Interviewer: How does a binder cover a surface that mixes greasy leucines and a tryptophan with charged side chains and open backbone edges? That is the problem posed by the minichromosome maintenance protein MCM C-terminal domain-containing protein from a Desulfurococcaceae archaeon.

The target is: MGELENFLSLRPQARARYLTILKLLINPLRWSEVRAGVSVKLKREVSDKQLTHYLKELIDYGLIEKPITST

The starting 93-residue minibinder is: PAASLLGLPISRRDARAVRRLRRRMLRIARDRSLSDAEKRRRFDRLIARERLSRIARRYIRLVARGILIEQANPSASGVLRPPPAGSDDDAAQ

Backbone model:
Amino acid sequence: MGELENFLSLRPQARARYLTILKLLINPLRWSEVRAGVSVKLKREVSDKQLTHYLKELIDYGLIEKPITST
Amino acid sequence: PAASLLGLPISRRDARAVRRLRRRMLRIARDRSLSDAEKRRRFDRLIARERLSRIARRYIRLVARGILIEQANPSASGVLRPPPAGSDDDAAQ
């Protein structure tokens, strides 16, 4: 059982959103692109606060990262 | 390119158009002489000029809204990516 499944098991109601975010971020994207991609794939608009929360959780767990500086 | 990585049925032509639109919208967003309402109107005009599939159009409209939110909210800024190579748990798609 991998760390991803452990992370997701604690957050079952948001599983689809976390998985969608991770699949989008195979390549680097800006926040606005992630928000748009998740919203289209799930057919509902994800709020800015919800997305920020999901991204923070993923960063804190080490599943994605946000580089210090990006041009 | 944003759209080709989403698994959405977006053609290469539409993906290129989305990339061009995003670049131009980011330039408009940085123009401090424009109000948010003026920026939104210019975004809408740019998007309306492009011939896009329904999915590509929905995507770029959402990006446009997100750009202004991103600009207004420091916690939303920056580029997100997978961790450096060697993440064993996320190697499969």

Designer: Every structure and every effect on binding here is a computational prediction, not a measurement.

Interviewer: Does the binder mutation E70N, in helix 3, hurt binding?

Designer: Yes, the predicted loss is large. E70 forms a salt bridge with target R30, hydrogen-bonds to S32 and rests against W31. Asparagine is shorter and uncharged, so it may miss those partners, but this variant has no reliable pose to inspect.

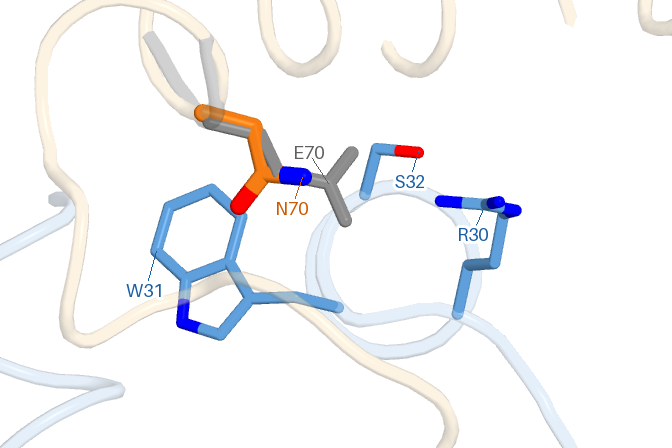
E70N beside target R30, W31 and S32, with the old side chain gray, the new one orange and target residues blue. In every panel, a dashed line is a polar contact in that particular model; the text follows the consensus of the predictions, so the two can differ.

Interviewer: Does R22N, in helix 1, strengthen binding?

Designer: Yes, predicted binding improves, making this the best design so far. Arginine pairs with target E33 but sits near the positive R30. Asparagine hydrogen-bonds to both, probably relieving repulsion, and binder L26 gains contact with target R30.

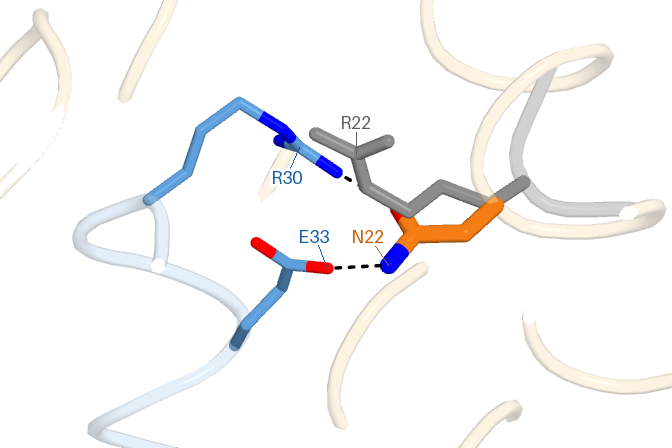
R22N with target R30 and E33.

Interviewer: With that kept, is E70W likely to strengthen binding?

Designer: No, it is predicted to be far weaker. Tryptophan still meets target W31 but loses the R30 salt bridge and S32 hydrogen bonds. Bulk apparently cannot replace those polar links.

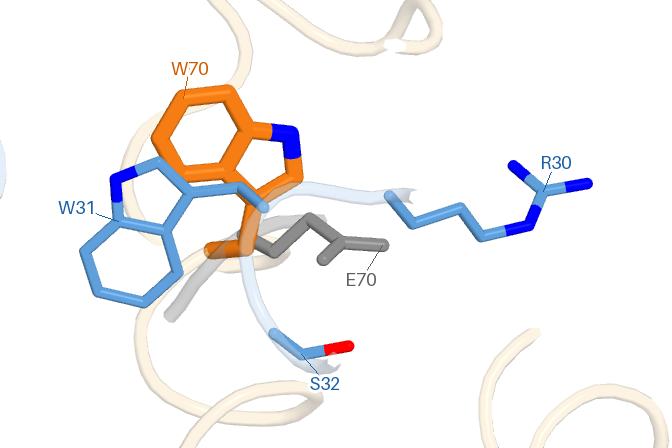
E70W with target R30, W31 and S32.

Interviewer: Would Y59V in helix 3, with the loop mutations G7Q, A76V and P83G, tighten or loosen the grip?

Designer: Loosen it greatly, in a different predicted pose. Q7 reaches target P28 and E65 instead of K41. Binder position 59 leaves target A36 and G37, 76 leaves W31, and 83 leaves L63 and I64. No single mutation can be blamed.

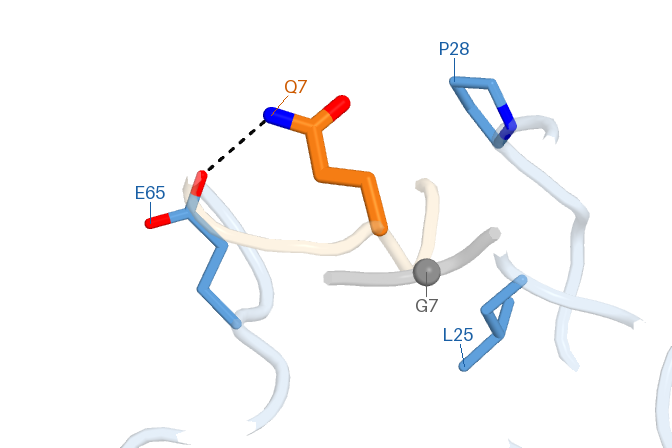
G7Q with target L25, P28 and E65, the old binder laid onto the new pose.

Interviewer: Do the loop mutations L6I and L80K hurt?

Designer: Yes, predicted binding falls sharply, and no dependable pose emerges. L6 only grazes target L24, whereas L80 nestles against target L25, L55 and P67. Putting charge in that greasy patch is a plausible cause, though this step doesn't isolate it.

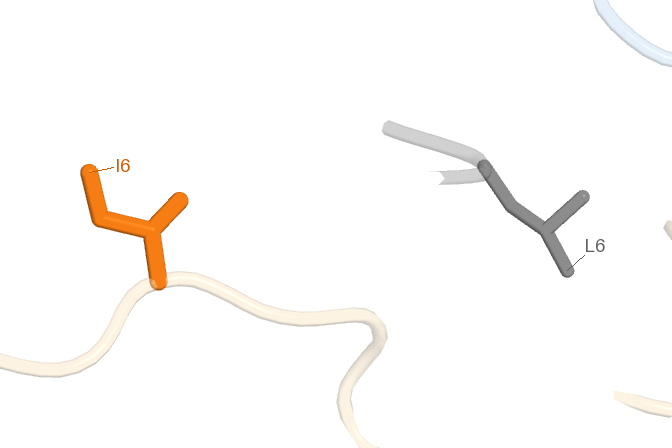
L6I, with the variant laid onto the earlier design's pose.

Interviewer: Does Y59I strengthen binding?

Designer: No, modelled binding gets weaker. Tyrosine lies over target A36 and G37, while isoleucine just brushes A36 and V40, and binder V63 also loses target A36. A flat ring may cover these small residues better than a branched chain.

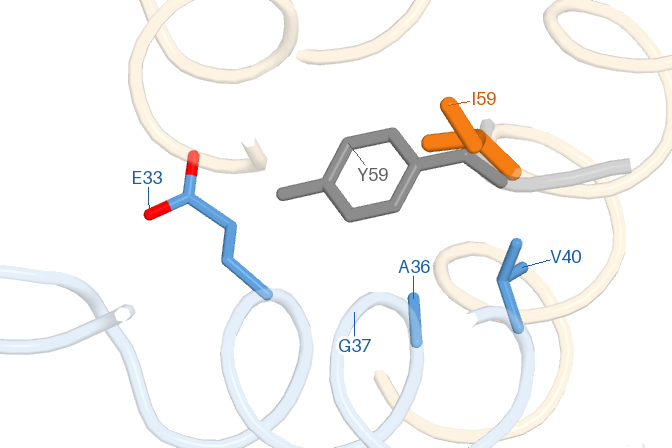
Y59I with target E33, A36, G37 and V40.

Interviewer: Are E70R and L80W together likely to help?

Designer: No, binding is expected to be much weaker. W80 keeps the backbone bond to target L29 and adds contact with W31, I59 and I64. But R70 puts a positive charge beside target R30 and drops the S32 bonds. That may outweigh any gain, or the tryptophan may itself fit poorly.

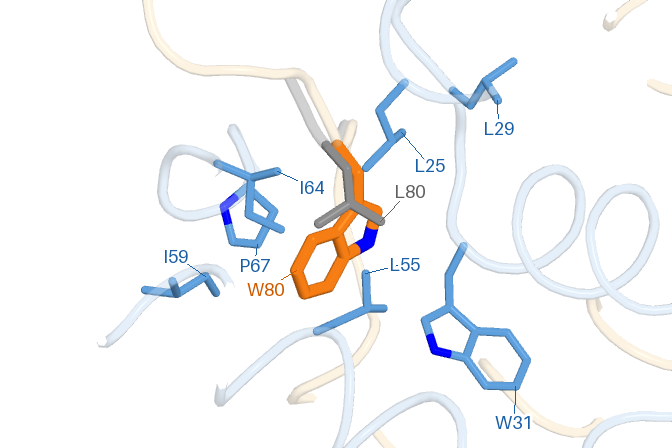
L80W with target L25, L29, W31, L55, I59, I64 and P67.

Interviewer: Would P82V in the loop and D90L in helix 4 tighten or loosen the grip?

Designer: Tighten it, the prediction says, and both carry forward. Proline touches target L25; valine also reaches L22 and forms a backbone hydrogen bond with L25, plausibly using the amide hydrogen that proline lacks. D90 has no lasting contact, whereas leucine settles on target L22 and I26. Either or both could contribute.

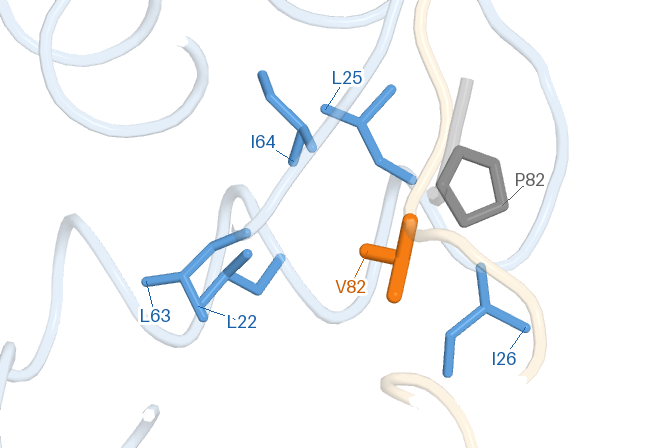
P82V with target L22, L25, I26, L63 and I64.

Interviewer: Do N22V and L26R in helix 1, with A76L and R81F in the loop, hurt binding?

Designer: No, they are predicted to help, and all four join the best design so far. V22 gives up its hydrogen bonds, but R26 bonds to target S32 and forms a salt bridge with E33, despite lying near R30. L76 meets target W31, as alanine does. F81 loses a salt bridge to target E65 but keeps the backbone bond there and its contacts with P28, E65 and P67. The credit belongs to the group.

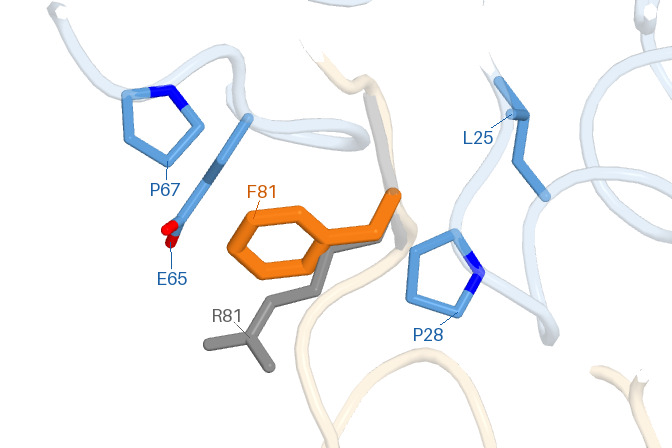
R81F with target L25, P28, E65 and P67.

Interviewer: Does E70N combined with L80I strengthen binding?

Designer: No, computed binding is far weaker. E70 has no salt bridge to target R30 in this design, but still hydrogen-bonds to S32, which asparagine fails to do. I80 trades target L55 for I64, and binder R26 loses its salt bridge. The result echoes E70N alone, although L80I may contribute.

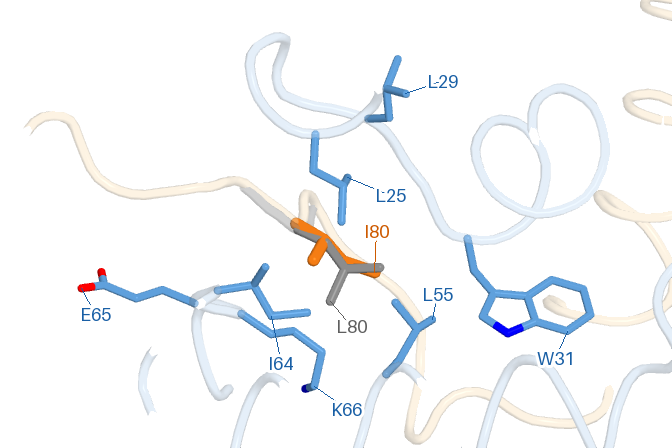
L80I with target L25, L29, W31, L55, I64, E65 and K66.

Interviewer: Is L80I with P83E, in the same loop, likely to help?

Designer: No, it is predicted to weaken binding. Isoleucine again loses target L55. E83 gains a backbone bond to target L63, but gives up proline's contact with I64 and brings negative charge near E65. Either mutation could be responsible.

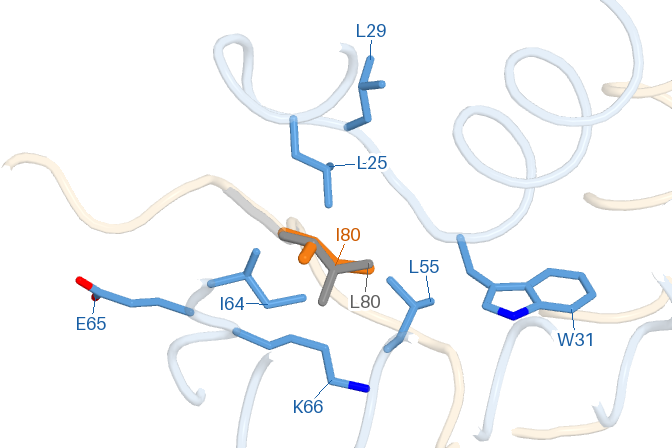
L80I among target L25, L29, W31, L55, I64, E65 and K66.

Interviewer: Would the loop mutations A2T, L76Y and S77K, plus L90V, tighten or loosen the grip?

Designer: Loosen it, with a shift in the modelled pose. Position 2 has no stable contact either way, and Y76 keeps target W31 while adding a hydrogen bond to T52. However, K77 loses the backbone bond to target K66, and the shorter V90 lets go of target L4, L22 and I26. Those losses may outweigh the new bond.

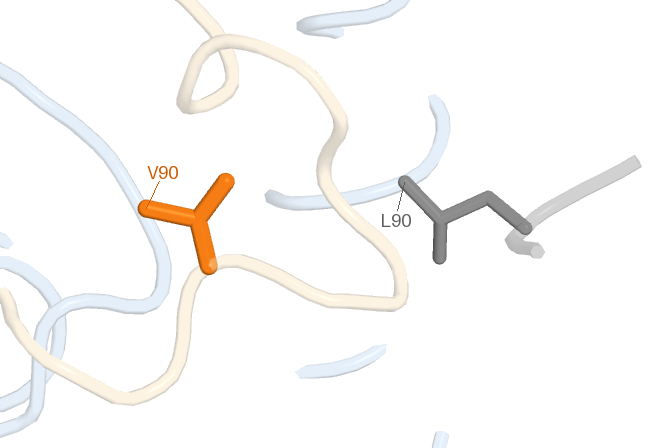
L90V, with the old binder laid onto the new pose.

Interviewer: Does L80K alone hurt?

Designer: Yes, predicted binding drops. The pose shifts, and lysine lies against target P28, L29 and R30, giving up L25, L55 and the backbone bond to L29. Its charge probably suits the hydrophobic patch poorly.

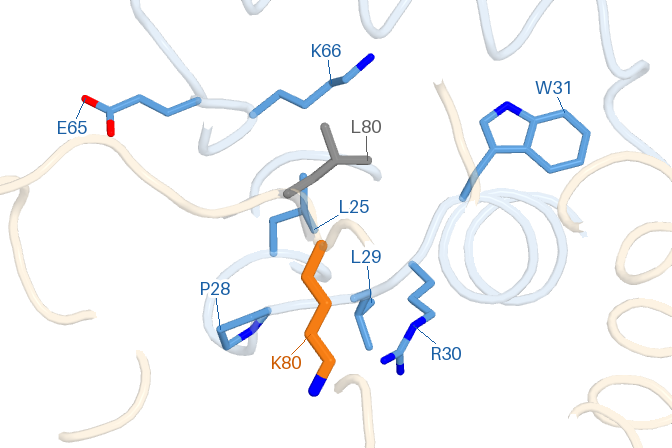
L80K with target L25, P28, L29, R30, W31, E65 and K66.

Interviewer: Does V79W, next door in the loop, strengthen binding?

Designer: No, predicted binding stays about the same, so valine remains. Both touch target P28 and R30, and tryptophan adds L29 without evident benefit.

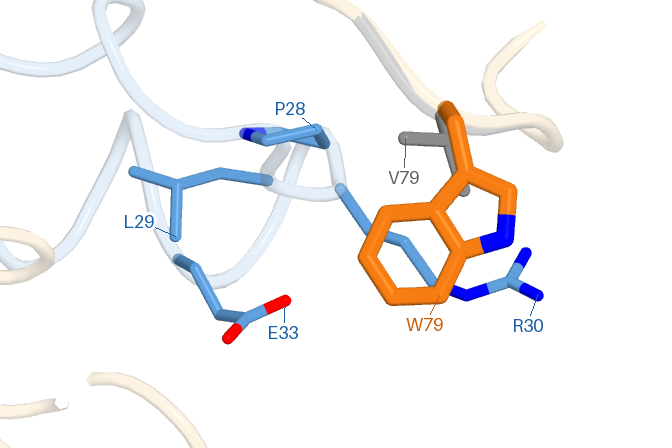
V79W with target P28, L29, R30 and E33.

Interviewer: Are R58S and G66L, both in helix 3, likely to help?

Designer: No, the expected loss is large. Serine loses arginine's hydrogen bond to the backbone of target S39 and scarcely reaches V40. G66 skims target W31, S32 and R35; leucine presses on those and A36, and the pose shifts. It may wedge the helix away, but the two effects aren't separated.

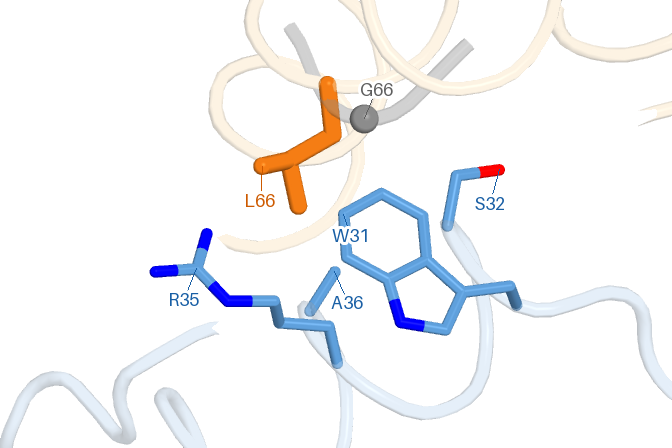
G66L with target W31, S32, R35 and A36.

Interviewer: Would the loop mutation G78Y tighten or loosen the grip?

Designer: Loosen it, according to the prediction. Glycine lightly touches target L29, R30, W31 and K66. Tyrosine leans on K66 alone, and binder S77 loses its backbone bond to that residue. The loop may need glycine's small size or flexibility.

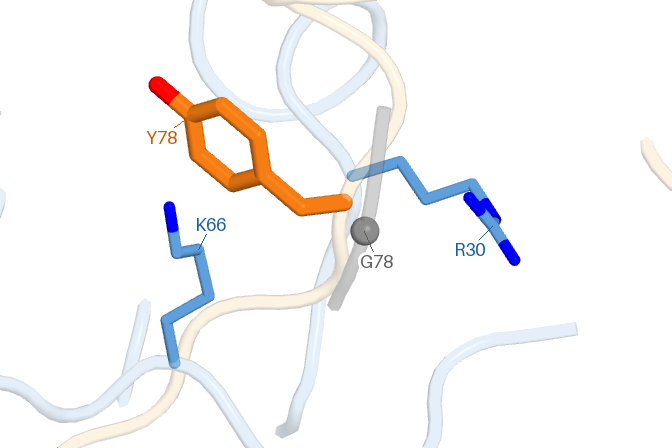
G78Y with target R30 and K66.

Interviewer: Which design comes out best overall?

Designer: The one carrying R22V, L26R, A76L, R81F, P82V and D90L relative to the start. It is predicted to bind far better, with a confidently modelled interface.

Its sequence is: PAASLLGLPISRRDARAVRRLVRRMRRIARDRSLSDAEKRRRFDRLIARERLSRIARRYIRLVARGILIEQANPSLSGVLFVPPAGSDDLAAQ

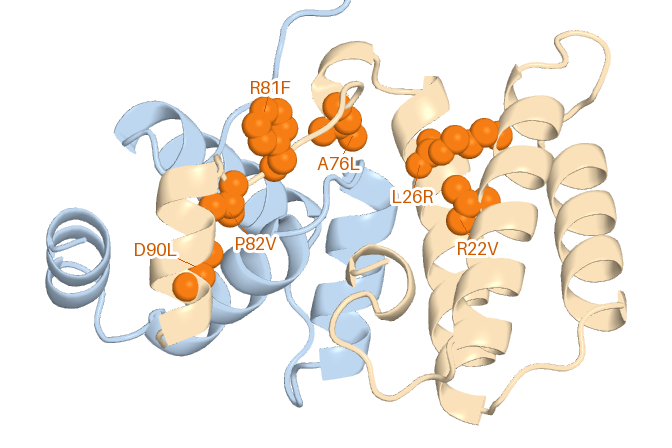
The final complex, with the target pale blue, the binder pale orange and side chains that differ from the start as orange spheres.

Interviewer: So what does this target want from a binder?

Designer: The predictions favor glutamate at binder position 70, bonding to target S32 beside W31, and tyrosine at 59, covering target A36 and G37. They favor a loop whose residues 80 to 82 make backbone bonds to target L29, E65 and L25, with leucine at 80 against target L25 and L55. Valine at 82 and leucine at 90 near target L22, and arginine at 26 facing target E33, also look useful, though each arrives with other mutations.

They disfavor replacing binder E70, putting lysine at 80 or swapping the ring at 59 for a branched chain. Extra bulk is tolerated at 79, but appears best avoided at the binder's close-fitting G78 and possibly G66.